Designing a nanobody against ribosomal protein uL6

A protein surface made of strands and loops poses an awkward chemical problem. Its exposed backbone and polar side chains already hydrogen-bond to water, and a binder has to make up for the water it displaces. Here that surface belongs to the large ribosomal subunit protein uL6 of Rhodopirellula baltica, and the binder is a nanobody. All structures and effects on binding described here are computed, not measured.

Target sequence: MSRIGNKPVAIPSGVTVSIADRNIDVEGPKGKLSFKHRPEVKVAVDSDTNQVIVSRDGDDRPSREFHGLTRAIVANMLVGVKDGYEKKLEIVGVGYLASISGDTLQLRVGYANELHRKIPTDLTVTCPDQTHVVIQGCDKQSVGQFAAEIRSLRKPEPYKGKGIRYQGEQVKIKPGKSATK

Starting nanobody: QLQLVESGGGLVQAGGSLRLSCTASGRSAVYGWFRQGPGKEREFVASILAFNGSTYYADSVKGRFTISRDNAKNTLYLQMNSLKSEDTAVYYCAKAAGSRAVVIITDPNSEWVWGKGTRVTVSS

Folding the sequences together gives this model.
């Protein structure tokens, strides 16, 4: 509890943090994020050490939980605006294609109709080519969630591995005509 | 007003090097270089993602060309080493028209904003 929850969060170079009325605003090279923290916690910037300090007055379970959660959110926000988050997807299958029109990701992955998904406003999505999709943003949850949603549209199937996978994902193939793994 | 201004083209001997520059005002999710050789269609050379600097290269230039960007100067570079006569072309600086959702990076028919181009001639 107290060691992780009380440990200060270092502010990376090029990142600014401001706190007013329980609003935590962070800005860095990759963008900016905002979060309003719970009243059960206190958040302050120690400008001498360039750290964010998350503390709590109470020792009850809700206060401990909000304290830990708030510290984790702040840590993720600092990484997000400094370095950013990224997920890469690969589309496998003959005739399976990705493209982008306006703010919509379009996928041809073996269904009768082309699938369309609106790209969240906090994300940047690019297609290096028609079989790869790169999802980027400052918000760790938003990047991960959108990547997972796109993959779920056509998960890799067990015979030829056709579908949408994370780049580098190992897809298990059922033994059949040619047992390979 | 042009948002993209290329420079650095010229005549160079095979095996030589050349560095192209492009002043690219305005924000974009993707910056890139394309080229058009004599009698050919415009083709992808290299791109760099604004978000994290990830780079992509055409197979024909991989290992010889390096794309980079100086965010402070809003300048895109293409360092071209070990030049071949096949690299003779007009080189175009490009940026994606959209800032958030970007078309196929390797497709010249995507919604790109183009510069005027700079001519590179590689003599044998």
């Amino acid at each position: 509890m107290s060691r992780i929850g009380n440990k200060p969060v270092a502010i990376p170079s090029g990142v600014t943090v401001s706190i007013a009325d329980r609003n935590i605003d962070v800005e860095g090279p990759k963008g900016k994020l905002s979060f309003k923290h719970r009243p059960e916690v206190k958040v302050a910037v120690d400008s001498d050490t360039n750290q964010v300090i998350v503390s709590r007055d109470g020792d009850d379970r809700p206060s401990r939980e909000f304290h830990g959660l708030t510290r984790a959110i702040v840590a993720n926000m600092l990484v997000g605006v400094k370095d950013g988050y990224e997920k890469k997807l690969e589309i496998v299958g003959v005739g399976y294609l990705a493209s982008i029109s306006g703010d919509t990701l379009q996928l041809r992955v073996g269904y009768a109709n082309e699938l369309h998904r609106k790209i969240p406003t906090d994300l940047t999505v690019t297609c290096p080519d028609q079989t790869h999709v790169v999802i980027q943003g400052c918000d760790k949850q938003s990047v991960g969630q959108f990547a997972a949603e796109i993959r779920s549209l056509r998960k890799p199937e067990p015979y030829k591995g056709k579908g949408i996978r994370y780049q580098g994902e190992q897809v298990k193939i059922k033994p059949g005509k040619s047992a390979t793994k | 007003q042009l948002q993209l201004v290329e420079s650095g083209g010229g005549l160079v001997q095979a095996g030589g090097s050349l560095r192209l520059s492009c002043t690219a005002s305005g924000r974009s999710a993707v910056y890139g270089w394309f080229r058009q050789g004599p009698g050919k269609e415009r083709e992808f050379v290299a791109s760099i993602l604004a978000f994290n600097g990830s780079t992509y290269y055409a197979d024909s230039v991989k290992g010889r060309f390096t794309i980079s960007r100086d965010n402070a100067k809003n300048t895109l570079y293409l360092q071209m080493n070990s030049l071949k006569s096949e690299d003779t072309a007009v080189y175009y600086c490009a940026k994606a028209a959209g800032s958030r959702a970007v078309v196929i990076i390797t497709d010249p028919n995507s919604e790109w904003v183009w510069g005027k181009g700079t001519r590179v001639t590689v003599s044998s």

Numbering runs sequentially along each chain, with no antibody scheme. Edits are always to the nanobody, and each design builds on the running best, initially the starting sequence.

The first design combines Phe51Asp, Ala101Tyr and Val102Phe. Phe51 lies against target Lys30, Gly84, Gln136 and Gly137, Ala101 grazes target Ile100 and its surroundings, and Val102 pairs backbones with target Val125 while touching Thr126. Predicted affinity falls far below the running best. No reliable binding position emerges, so burying a charge and overcrowding the loop are only possible explanations.

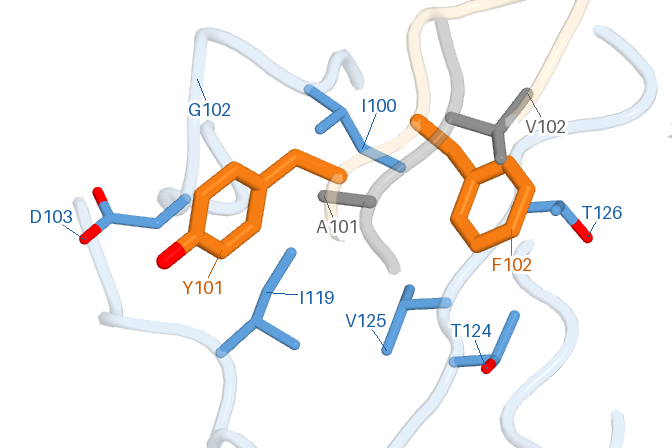
Val102Phe and Ala101Tyr near target Ile100, Val125 and Thr126, with old side chains gray, new ones orange and target residues blue. Each close-up shows one of several predicted models, with close polar atoms joined by dashes; only those that persist from model to model count as bonds in the text.

Next come Phe51Ile, Val103Ile and Ile105Val. Phe51 covers the target's Lys30 patch, Val103 brushes target Ile100 and Cys127, and Ile105 pairs backbones with target Cys127 and rests on Pro128. The variant shows far poorer predicted binding. Its placement is uncertain, suggesting that keeping these side chains hydrophobic is not enough.

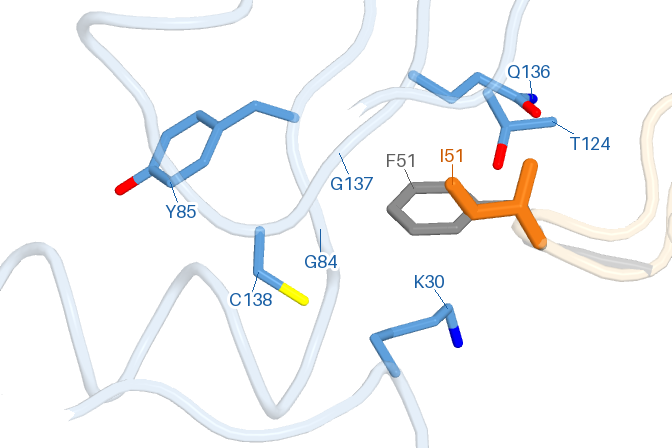
Phe51Ile, laid onto the earlier pose, near target Lys30, Gly84 and Gln136.

Another design tries Ser54Gly, Arg100Leu and Ile105Leu. Ser54 skims target Glu86, Arg100 hydrogen-bonds to the backbone of target Pro120 and Thr121, and Ile105 lies over target Cys127 and Pro128. Carrying these edits, the binder is expected to attach less firmly. There are no trustworthy contacts to inspect, but leucine cannot replace arginine's side-chain hydrogen bonds, which may contribute.

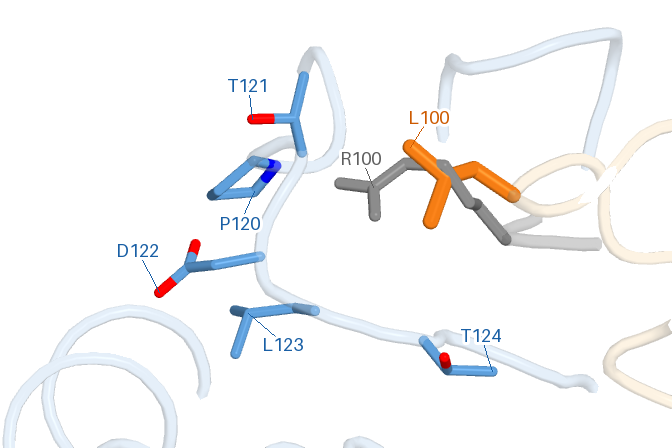
Arg100Leu beside target Pro120 and Thr121.

Val102Ala trims the residue that pairs with target Val125 and touches Thr126. The predicted outcome is improved engagement, and this becomes the running best. Alanine keeps both interactions, and binder Ile105 now reaches target Thr126 too. Removing valine's branches probably lets the loop settle more comfortably along the target strand.

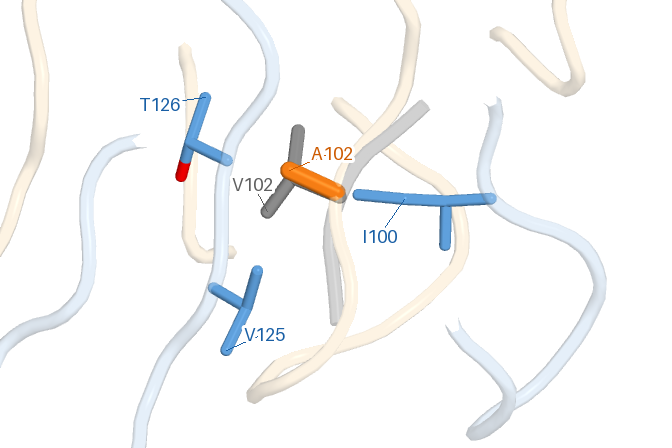
Val102Ala beside target Ile100, Val125 and Thr126.

Gly98Ser and Val103Ala follow. Gly98 has no steady partner, and Val103 only brushes target Thr126 and Cys127. Predicted affinity rises far above the running best, so both edits stay. Ser98 grazes target Asp103, and Ala103 nestles against target Ile100. Binder Arg100 gains contact with target Asp103 and binder Ala102 adds a backbone hydrogen bond to target Cys127, although binder Ile105 leaves target Thr126. A closer strand pairing seems likely, but the credit cannot be divided between the edits.

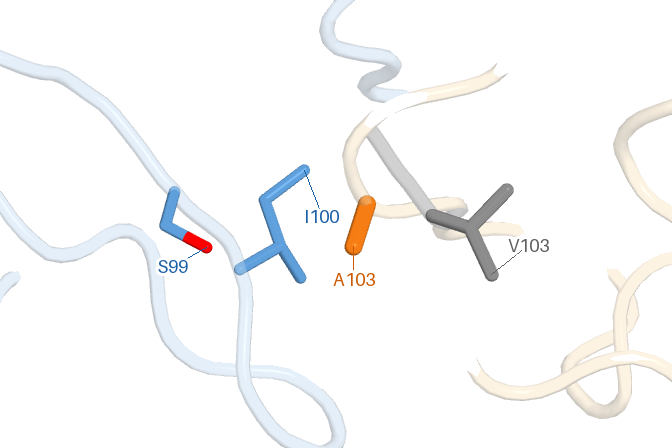
Val103Ala beside target Ser99 and Ile100.

Ser28Gly changes a residue with no lasting contact with the target. The variant shows essentially unchanged predicted binding, and the running best stays as it is. Glycine finds no partner either, which fits a position outside the interface.

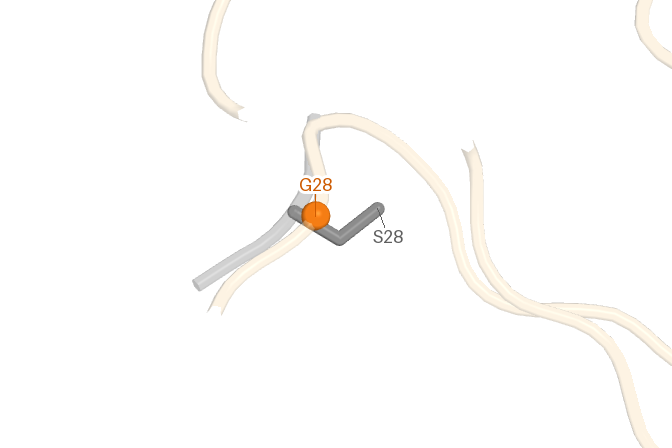
Ser28Gly, with no target residue close enough to draw.

The next design pairs Ala102Asn with Ile104Gly. Ala102 bonds to the backbone of target Val125 and Cys127 and touches Thr126, while Ile104 leans on target Asp129 and Gln130. With these edits, the binder is predicted to hold less firmly. Asn102 keeps the backbone bonds but loses the Thr126 contact, and Gly104 merely grazes target Cys127. Lost side-chain packing at either position could be responsible.

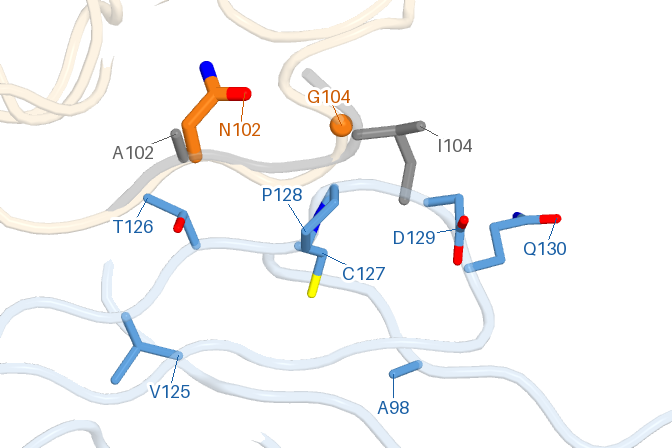
Ala102Asn and Ile104Gly along target Val125 through Gln130.

Phe51Arg and Tyr56Arg replace the rings that rest on the target's Lys30 patch and Pro128, respectively. The computed result is a large loss of engagement. The nanobody has no dependable pose, perhaps because flexible, charged side chains substitute poorly for aromatic surfaces.

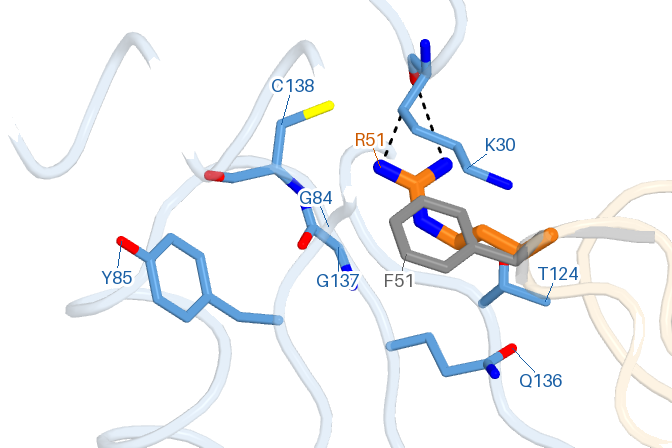
Phe51Arg near target Lys30, Gly84, Gln136 and Gly137.

Phe51Ser, on its own, replaces the ring touching target Lys30, Gly84, Gln136 and Gly137. Modelled affinity drops far below the running best. The complex can no longer be placed with confidence, and here the loss belongs to one position. The ring probably anchors the binder by covering exposed glycine backbone and the nonpolar stems of lysine and glutamine, which serine is too small and polar to do.

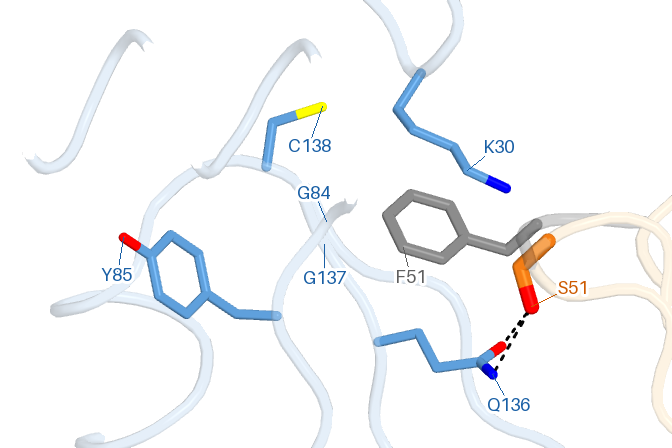
Phe51Ser near target Lys30, Gly84, Gln136 and Gly137.

Ala29Thr comes with Phe51Gln. Ala29 lightly touches target Thr124 and Thr126, and Phe51 occupies its usual patch. This variant shows much poorer binding in the prediction. Thr29 settles against target Thr124, while Gln51 hydrogen-bonds through its backbone to target Lys30 and retains packing only with Gln136. Losing the ring's broad footprint likely outweighs anything the threonine adds.

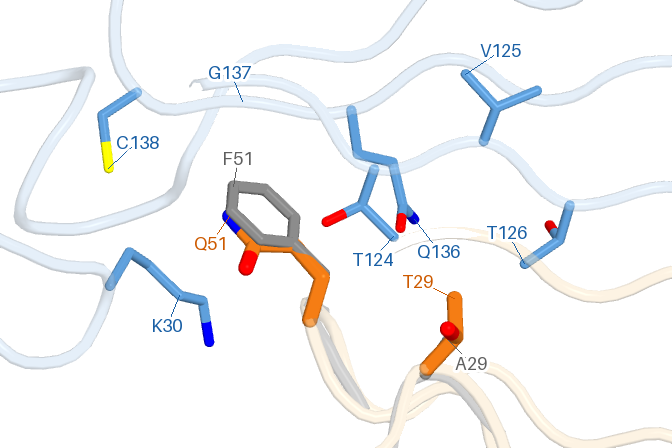
Phe51Gln and Ala29Thr with target Lys30, Thr124 and Gln136.

Ser28Gly now appears with Val30Ala and Ser99Gly. Val30 rests on target Thr126, and neither serine has a steady partner. Carrying these edits, the binder is expected to attach more firmly, and all three enter the running best. None of the new residues makes steady contact, but binder Ile104 gains contact with target Cys127, and binder Thr106 hydrogen-bonds to the backbone of target Pro128. The benefit looks indirect, possibly because smaller residues let the loops adjust.

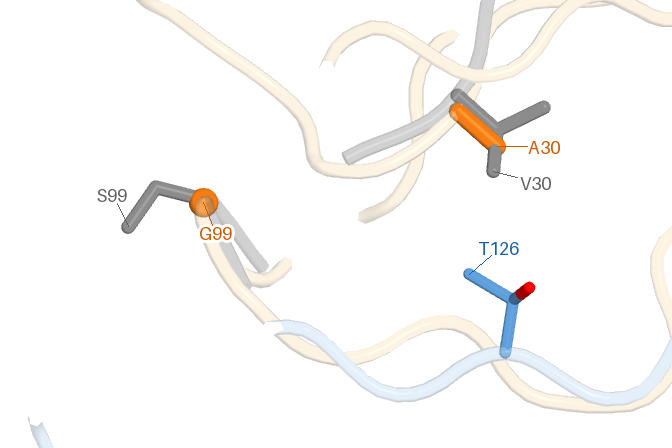
Val30Ala and Ser99Gly with target Thr126.

Gly99Ser and Ala102Val restore two starting residues. Gly99 has no regular contact, while Ala102 pairs with target Val125 and Cys127 and touches Thr126. The predicted effect on engagement is a loss. Ser99 grazes target Thr124 and Val102 keeps alanine's contacts, but binder Ile104 loses target Cys127, and binder Glu111 loses a hydrogen bond to the backbone of target Gly102. This fits the earlier preference for alanine at 102, though the serine may share the blame.

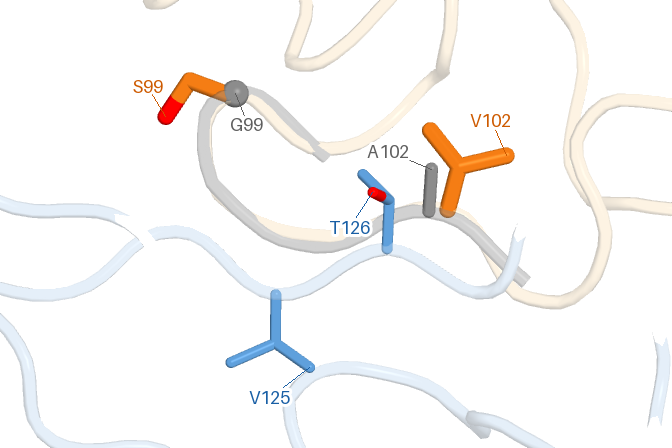
Ala102Val and Gly99Ser near target Val125 and Thr126.

Another design combines Asn52Ser, Ala102Val and Ala103Val. Asn52 hydrogen-bonds to target Glu86 and Gln136, Ala102 lies along the target strand, and Ala103 meets target Ile100. Computed affinity is greatly diminished versus the running best. No convincing pose remains. Serine may be too short to bridge asparagine's partners, and the valines may crowd the backbone pairing.

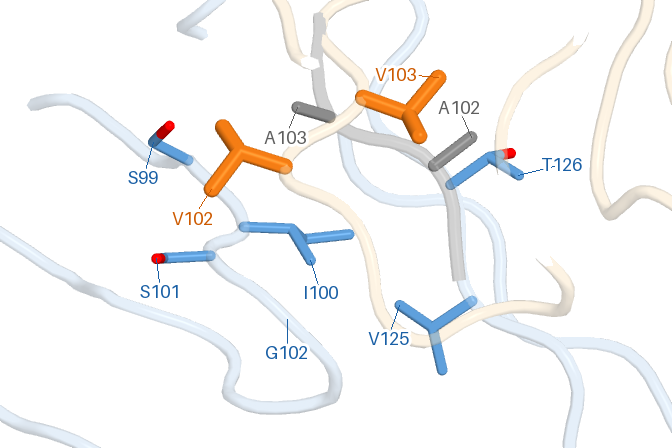
Ala102Val and Ala103Val, laid onto the earlier pose, near target Ile100, Val125 and Thr126.

Phe51Trp, Ser54Asn and Glu111Tyr are tried together. Phe51 covers the target's Lys30 patch, Ser54 skims target Glu86, and Glu111 bonds to the backbone of target Gly102. The variant shows far weaker predicted binding. Its placement is too uncertain for contacts to explain why. Tryptophan may be too large for the patch, but either accompanying edit could also matter.

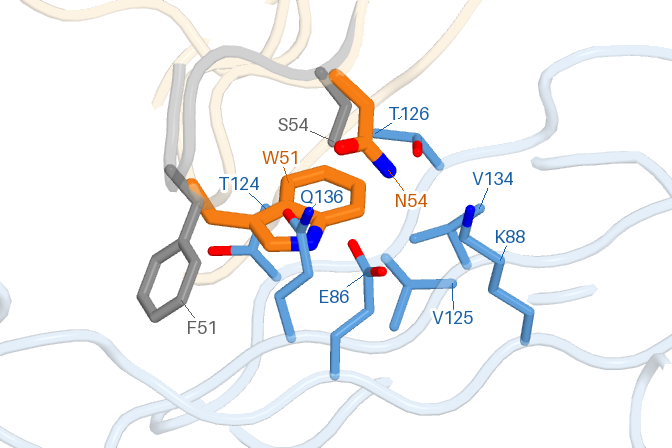
Phe51Trp and Ser54Asn, laid onto the earlier pose, near target Glu86 and Gln136.

Ser98Lys and Ile104Asn alter the long loop. Ser98 by now hydrogen-bonds to target Asp103, and Ile104 lies across target Cys127, Asp129 and Gln130. With this pair, the binder is predicted to attach much less firmly. Lys98 finds no steady partner, and Asn104 trades the packing for a hydrogen bond to the backbone of target Ile100. Binder Arg100 also loses its packing and salt bridge with target Asp103 and its bond to the backbone of target Ile119. The new hydrogen bond apparently cannot repay those losses.

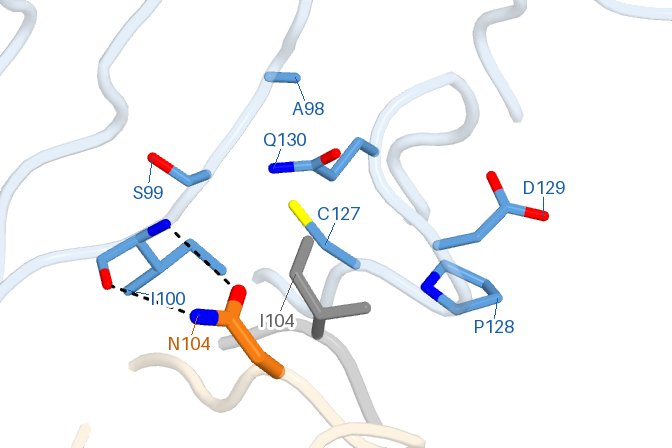
Ile104Asn among target Ile100, Cys127, Asp129 and Gln130.

The best design overall carries Ser28Gly, Val30Ala, Gly98Ser, Ser99Gly, Val102Ala and Val103Ala, and its predicted binding is far better than that of the starting nanobody, with a confidently modelled interface.

Final sequence: QLQLVESGGGLVQAGGSLRLSCTASGRGAAYGWFRQGPGKEREFVASILAFNGSTYYADSVKGRFTISRDNAKNTLYLQMNSLKSEDTAVYYCAKAASGRAAAIITDPNSEWVWGKGTRVTVSS

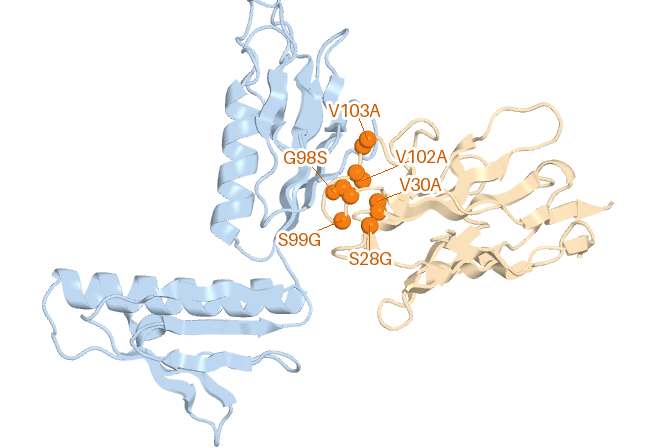
The whole final complex, with the target pale blue, the binder pale orange and side chains that differ from the start as orange spheres.

The predictions favor a binder that lays its backbone along target Val125 to Cys127, using binder positions 100, 102 and 105. Small side chains seem to help that fit. Alanine beats valine at binder position 102, while Ala103, Gly99 and Ala30 each arrive within a favorable combination. Around this pairing, the best design keeps hydrophobic Ile104 and Ile105 and aromatic Tyr56 against the target loop from Cys127 to Gln130. Its polar groups have specific partners, with binder Ser98 and Arg100 meeting target Asp103, and binder Asn52 bridging target Glu86 and Gln136.

The predictions also favor phenylalanine at binder position 51, over target Lys30, Gly84, Gln136 and Gly137. Every design that replaces it fares far worse, although only serine is tested alone. The changes to avoid are giving up that ring, adding bulk at binder positions 101 to 103, stripping the hydrophobic side chain from position 104, and disturbing the polar network around binder Arg100, bearing in mind that most of these warnings come from combined edits.